Client: The target is a transcription factor zinc-finger domain-containing protein from Verrucomicrobiaceae.

Target sequence: MKVHNNYCPVCGYDKLAEPPRNRTGGASMEICACCGFQFGVTDDDKGISYDDFRQQWITDGMPWTSTAKKAPKGWNPQTQLGSLALRATLSRVKGRPPRMMLGTPQIA

Starting minibinder: GKKKRYSLWYFIDEDGFGLIRIDLEKGTYYIILLPDEKMGIYYLMYVNSNLEVIKAIIFKDKKESIKEFKKALKEAKKLIKKLLKQ

A model of the two together, with the target as the first chain:
Amino acid sequence: MKVHNNYCPVCGYDKLAEPPRNRTGGASMEICACCGFQFGVTDDDKGISYDDFRQQWITDGMPWTSTAKKAPKGWNPQTQLGSLALRATLSRVKGRPPRMMLGTPQIA
Amino acid sequence: GKKKRYSLWYFIDEDGFGLIRIDLEKGTYYIILLPDEKMGIYYLMYVNSNLEVIKAIIFKDKKESIKEFKKALKEAKKLIKKLLKQ
Repeated sequence: MKVHNNYCPVCGYDKLAEPPRNRTGGASMEICACCGFQFGVTDDDKGISYDDFRQQWITDGMPWTSTAKKAPKGWNPQTQLGSLALRATLSRVKGRPPRMMLGTPQIA
Repeated sequence: GKKKRYSLWYFIDEDGFGLIRIDLEKGTYYIILLPDEKMGIYYLMYVNSNLEVIKAIIFKDKKESIKEFKKALKEAKKLIKKLLKQ
């Protein structure tokens, strides 16, 4: 499975032209078409973290920011962001026993 | 008739992470409550058997996210109960 190098760690948009950072740590300088974060500028030059930028993007209504590139047909920012969040917690879902809470009932 | 196995597994842990696992004939589905306390954001995610998010609701209020998760659990219990009666 190809690793998701071309996805935006801020908003989950998965069609970046380049990974945000190359193997030597160099920033791509790409502006994410979805959220507007510029890798190497917003973070390195302006000191704004992915988390802080994401919080502002969510507060702004999760807009599609690029005027040069259209949002994909059927684009839904909540589902996109949810997929990013799921990726970060997958080990808890896959490796977790179905019953983790004491006394949780189960049916069947 | 084939034997049918429908099951429902659920929990909420002490960190506020919630999971509902629903085993149906056509596959296993998940509803996940994921708190991000640092960001003050709470995800309620509906996930298919391929681990793809098919719907997500993002809350800024923890209590609302838990209320909606519990509502989803109640509906899942009703669904499984109906299927087991068939």

Consultant: The structures and binding effects here are all computed predictions, with no experimental measurements behind them.

Client: Verdict on K81E in the binder?

Consultant: Predicted neutral, so the starting design remains the parent sequence. Neither lysine nor glutamate holds a target contact from this site in helix 1, which may explain why reversing the charge is tolerated. Elsewhere, binder I58 loses contact with target M62.

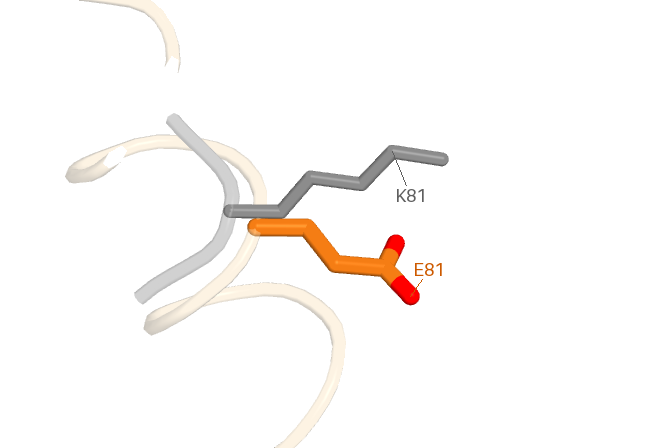
K81E, with the old side chain gray and the new one orange; target residues, blue in other close-ups, are too distant to appear. The close-ups each come from a single predicted structure, whose polar contacts are dashed; the text goes by what most predictions agree on, which may be fewer bonds.

Client: How do F11M and M39F change affinity for the target?

Consultant: They probably leave it unchanged, and neither is kept. In strand 1, methionine gives up the ring's contacts with target R96, P98 and M101. At loop position 39, phenylalanine still rests against target D51 and Q55, but the backbone hydrogen bond to Q55 disappears, as does binder K38's salt bridge to target D51. The contacts don't explain why these losses cost so little.

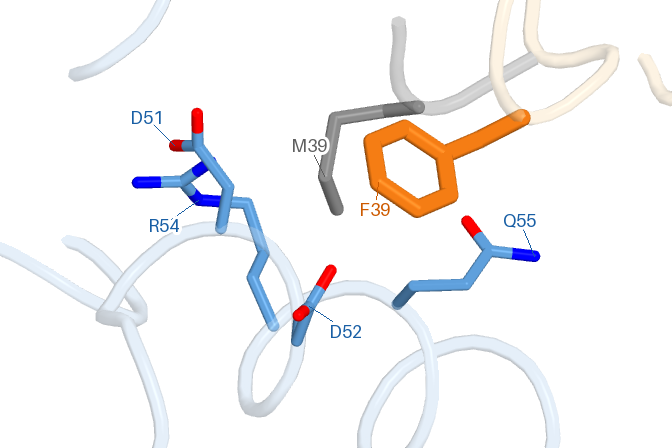
M39F beside target D51, R54 and Q55.

Client: If we make Y30F and A56R, do we lose affinity?

Consultant: Yes, predicted affinity falls sharply, with no reliable binding arrangement, so both are dropped. In the parent sequence, Y30 in strand 3 meets target V93, while A56 in strand 5 grazes target Q78, T79 and G82. A long, charged arginine may not fit so near the target helix, but this variant alone cannot separate the edits.

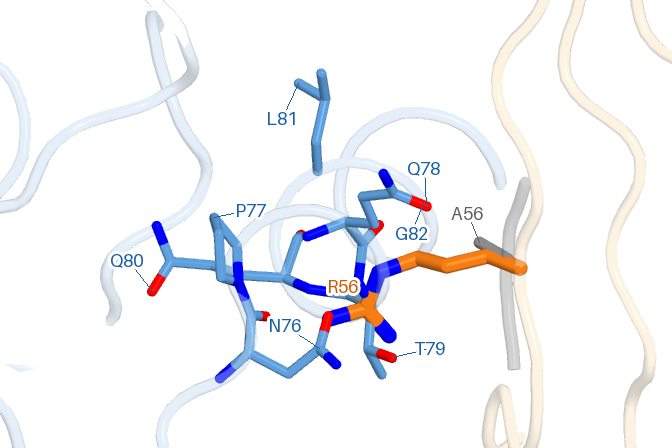
A56R overlaid on the parent sequence's pose, near target Q78, T79 and G82.

Client: So if I introduce K55S and I57S, does binding go down?

Consultant: No, it is predicted to hold steady, and the parent sequence stays. These strand 5 positions only brush target T79 and Q78, respectively, before and after. The binder shifts: its Y43 reaches target G82, and its I58 gains a backbone hydrogen bond to target Q78. That may offset binder D13 losing its salt bridges to target R92 and R96, and binder F17 leaving R92.

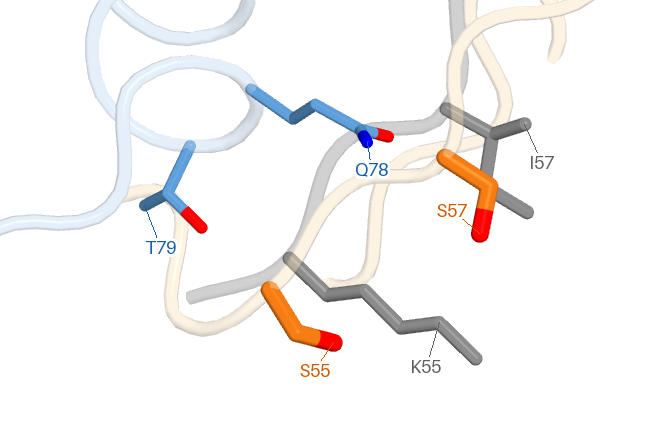
K55S and I57S beside target Q78 and T79.

Client: Verdict on F11M with D15Q?

Consultant: Neutral in the predictions, so neither carries forward. Methionine retains only a glancing contact with target M101, and loop residue 15 loses its faint contact with target R92. Binder D13's salt bridge to target R96 also goes. Again, the phenylalanine at 11 appears replaceable.

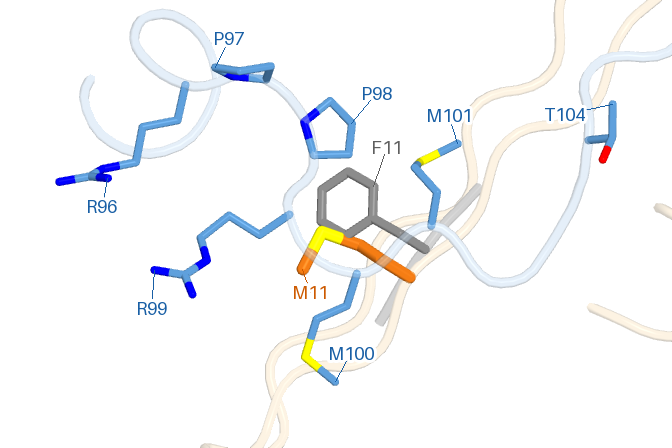
F11M near target R96, P98 and M101.

Client: How do L34W and K55L change affinity?

Consultant: They probably lower it, and both are set aside. In strand 3, tryptophan keeps leucine's contacts with target A85 and T89 and adds A88, while binder position 55 loses its light touch on target T79. Binder W9 and F17 gain contacts, but binder I58 separates from target M62 and L81. The bulky ring may disturb hydrophobic packing farther along the interface, although K55L could contribute.

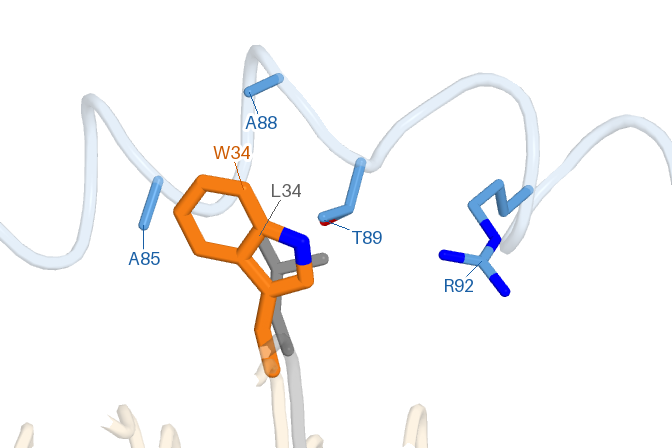
L34W beside target A85, A88 and T89.

Client: If we make F11H, I12L, M39L and I57W, do we lose affinity?

Consultant: No, modelled affinity is kept, and so is the parent sequence. Histidine retains target R96 and P98 but not M101. Binder L39 touches only target Q55, without the backbone hydrogen bond, and neither L12 nor W57 makes a lasting contact. The binder repositions, pairing its L8 backbone with target M101 and L102 while surrendering contacts at target R92 and V93. These changes may cancel out.

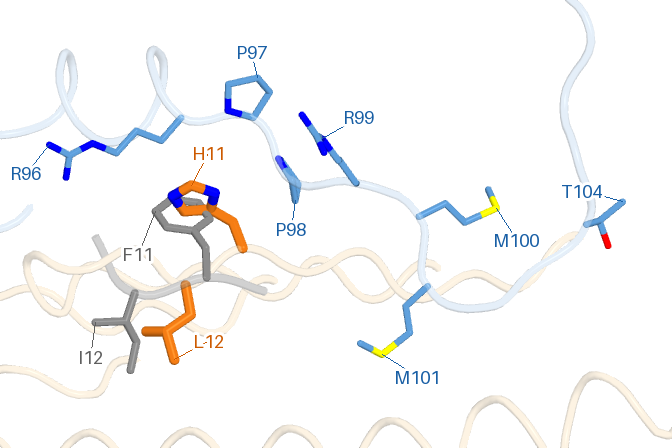
F11H and I12L near target R96, P98 and M101.

Client: So if I introduce S7D, does binding go down?

Consultant: No, it is expected to hold steady, and the edit is not adopted. This strand 1 serine only skims target I107, and aspartate finds no stable partner, so there seems little to lose or gain.

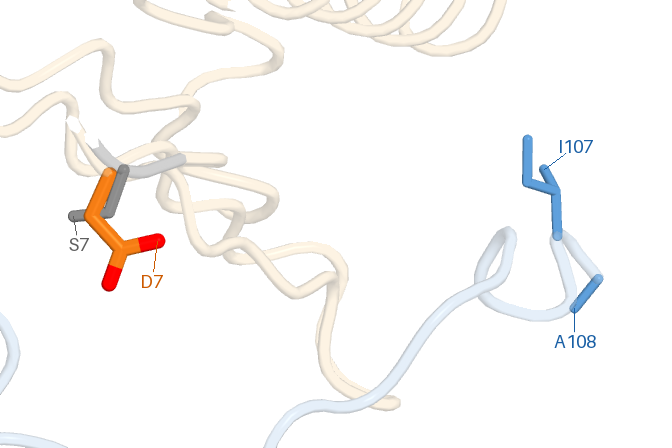
S7D near target I107 and A108.

Client: Verdict on V53H?

Consultant: Predicted to be strongly detrimental, so valine stays. This loop residue nestles against target T79, G82, S83 and L86, where the small glycine and serine allow a close approach to the helix. With histidine, no dependable complex emerges. Its larger, more polar ring probably suits that snug site poorly.

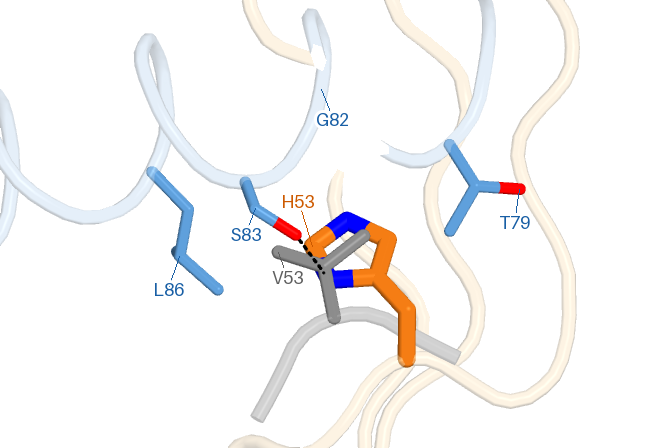
V53H with target T79, G82, S83 and L86.

Client: How do Y43I and V53I change affinity?

Consultant: They probably lower it greatly, and neither is kept. Again the binder cannot be placed with confidence. Y43I removes a strand 4 ring lying against target L81 and A85, while V53I adds bulk without polarity. Crowding would fit both replacements at 53, but losing the tyrosine could also explain this result.

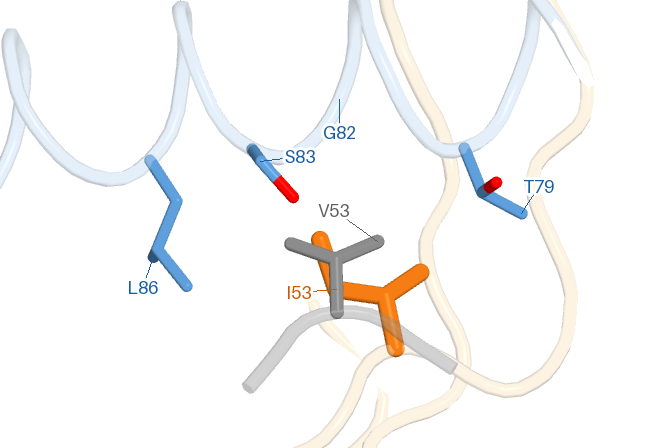
V53I with target T79, G82, S83 and L86.

Client: If we make Y30F alone, do we lose affinity?

Consultant: No, predicted affinity is kept, and the parent sequence is unchanged. Either ring contacts target V93, so the hydroxyl looks dispensable, even though binder K38 loses target D51 and binder I58 loses target M62. This points to A56R as the likely problem in the earlier pair.

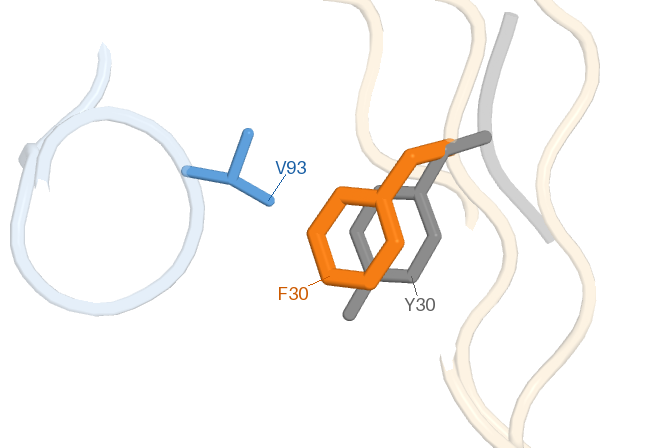
Y30F beside target V93.

Client: So if I introduce F11Y, does binding go down?

Consultant: No, predicted binding goes up, and F11Y joins the parent sequence. Tyrosine keeps target M101 but lets go of R96 and P98. Binder I41 gains a hydrophobic contact with target I58, while binder D13, K38 and I58 lose their links to target R96, D51 and M62, respectively. No hydrogen bond appears for the new hydroxyl, and the contacts don't readily explain the gain.

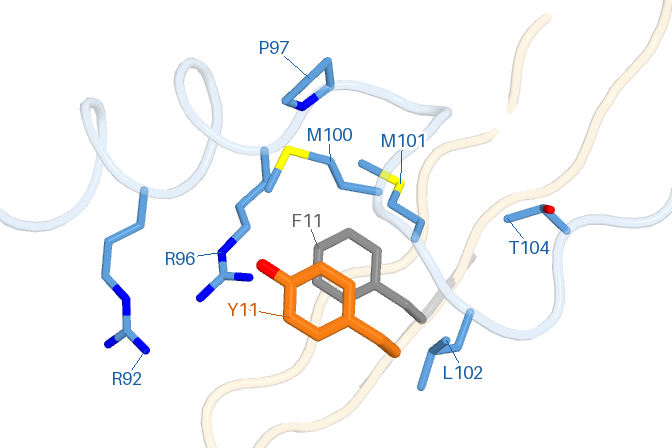
F11Y near target R96, P97 and M101.

Client: Verdict on L51D with K60R?

Consultant: Predicted beneficial, and both loop edits carry forward. Leucine merely leans on target K94, whereas aspartate pairs with its positive charge in a salt bridge. Arginine preserves lysine's hydrogen bond to target T59 and adds bonds to target Q55, including its backbone, as suits a group rich in donors. Binder L19 also reaches target V93, and binder I58 gains a backbone hydrogen bond to target Q78. Either edit, or both, could be responsible.

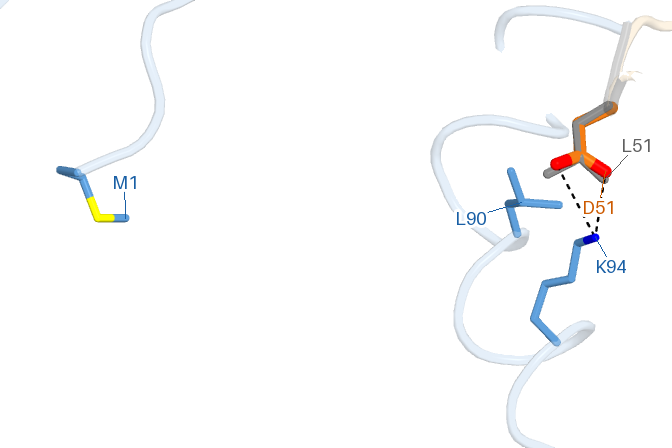
L51D beside target L90 and K94.

Client: How do L34S, A56T, I57S and I58Q change affinity?

Consultant: They probably lower it severely, leaving no credible bound structure, so all are discarded. In the parent sequence, L34 covers target A85 and T89, and binder I58 sits against target Q78 and L81. Polar replacements plausibly weaken that packing, and threonine may crowd position 56, as suspected for arginine. I57S is tolerated in an earlier variant, but no single cause is isolated.

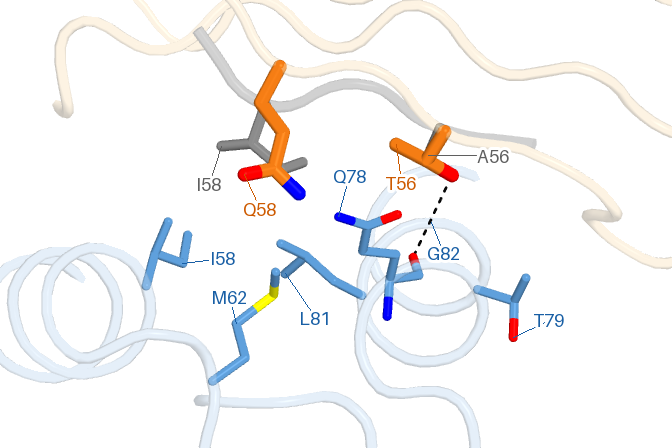
I58Q and A56T near target M62, Q78, L81 and G82.

Client: If we make W9S, L19V, M39Q and F69Y, do we lose affinity?

Consultant: No, we are predicted to gain it, and all four enter the parent sequence. Glutamine keeps methionine's contact with target D51 and the backbone hydrogen bond to target Q55, and adds a hydrogen bond to target R54, a natural partner for an amide oxygen. In strand 1, serine gives up tryptophan's contacts with target P98 and P105. Valine in strand 2 still meets target V93, and helix position 69 stays off the interface. Binder F17 gains target V93 and binder I58 regains target M62, while binder M45 loses target A85. M39Q is a plausible contributor, but the credit belongs to the group.

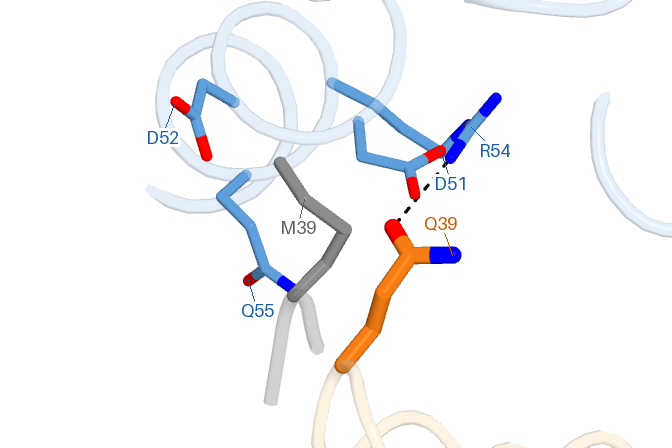
M39Q beside target D51, R54 and Q55.

Client: So if I introduce D51Q in the binder, does binding go down?

Consultant: Yes, computed binding drops, so aspartate stays. Glutamine still touches target L90 but, being uncharged, loses the salt bridge to target K94. Elsewhere, binder I41 gains target Q55 and binder Y10 loses target T104. This single edit suggests that the negative charge matters.

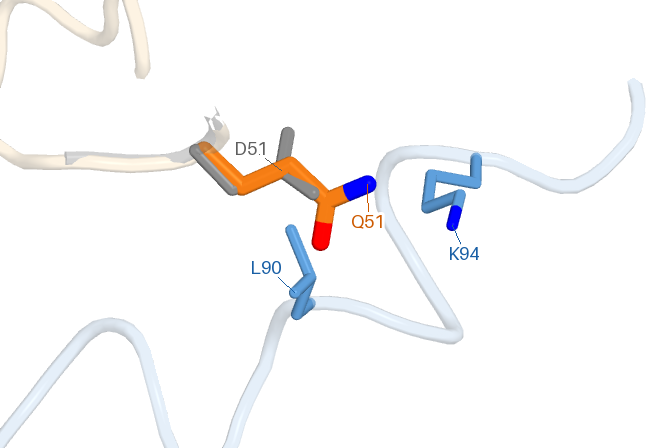
D51Q beside target L90 and K94.

Client: Which design comes out best overall?

Consultant: The one carrying W9S, F11Y, L19V, M39Q, L51D, K60R and F69Y. It is predicted to bind far better than the starting design, with a confidently modelled interface.

Final sequence: GKKKRYSLSYYIDEDGFGVIRIDLEKGTYYIILLPDEKQGIYYLMYVNSNDEVIKAIIFRDKKESIKEYKKALKEAKKLIKKLLKQ

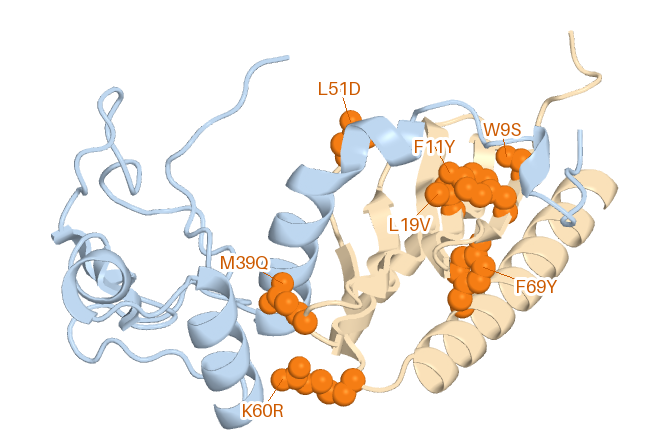
The final complex, with the target pale blue, the binder pale orange and side chains that differ from the start as orange spheres.

Client: What does this target want from a binder?

Consultant: The predictions favor a close-fitting hydrophobic face against the target's helical surface. Binder L34, Y43, M45, V47, V53 and I58 cover the stretch from target Q78 to T89, while binder F17, V19, Y30 and I32 gather around target V93. Either tyrosine or phenylalanine serves at binder position 30, and tyrosine is preferred at 11.

Around that face, they favor matched polar partners, most clearly aspartate at 51 opposite target K94. Binder Q39 and R60 hydrogen-bond to target R54 and Q55, and binder D13 and D15 pair with target R92, though their individual value is less certain. The predictions argue against enlarging binder V53 or A56 and against neutralizing binder D51. From combined edits only, they also discourage tryptophan at 34, losing the ring at 43, and polar replacements at 34 and 58.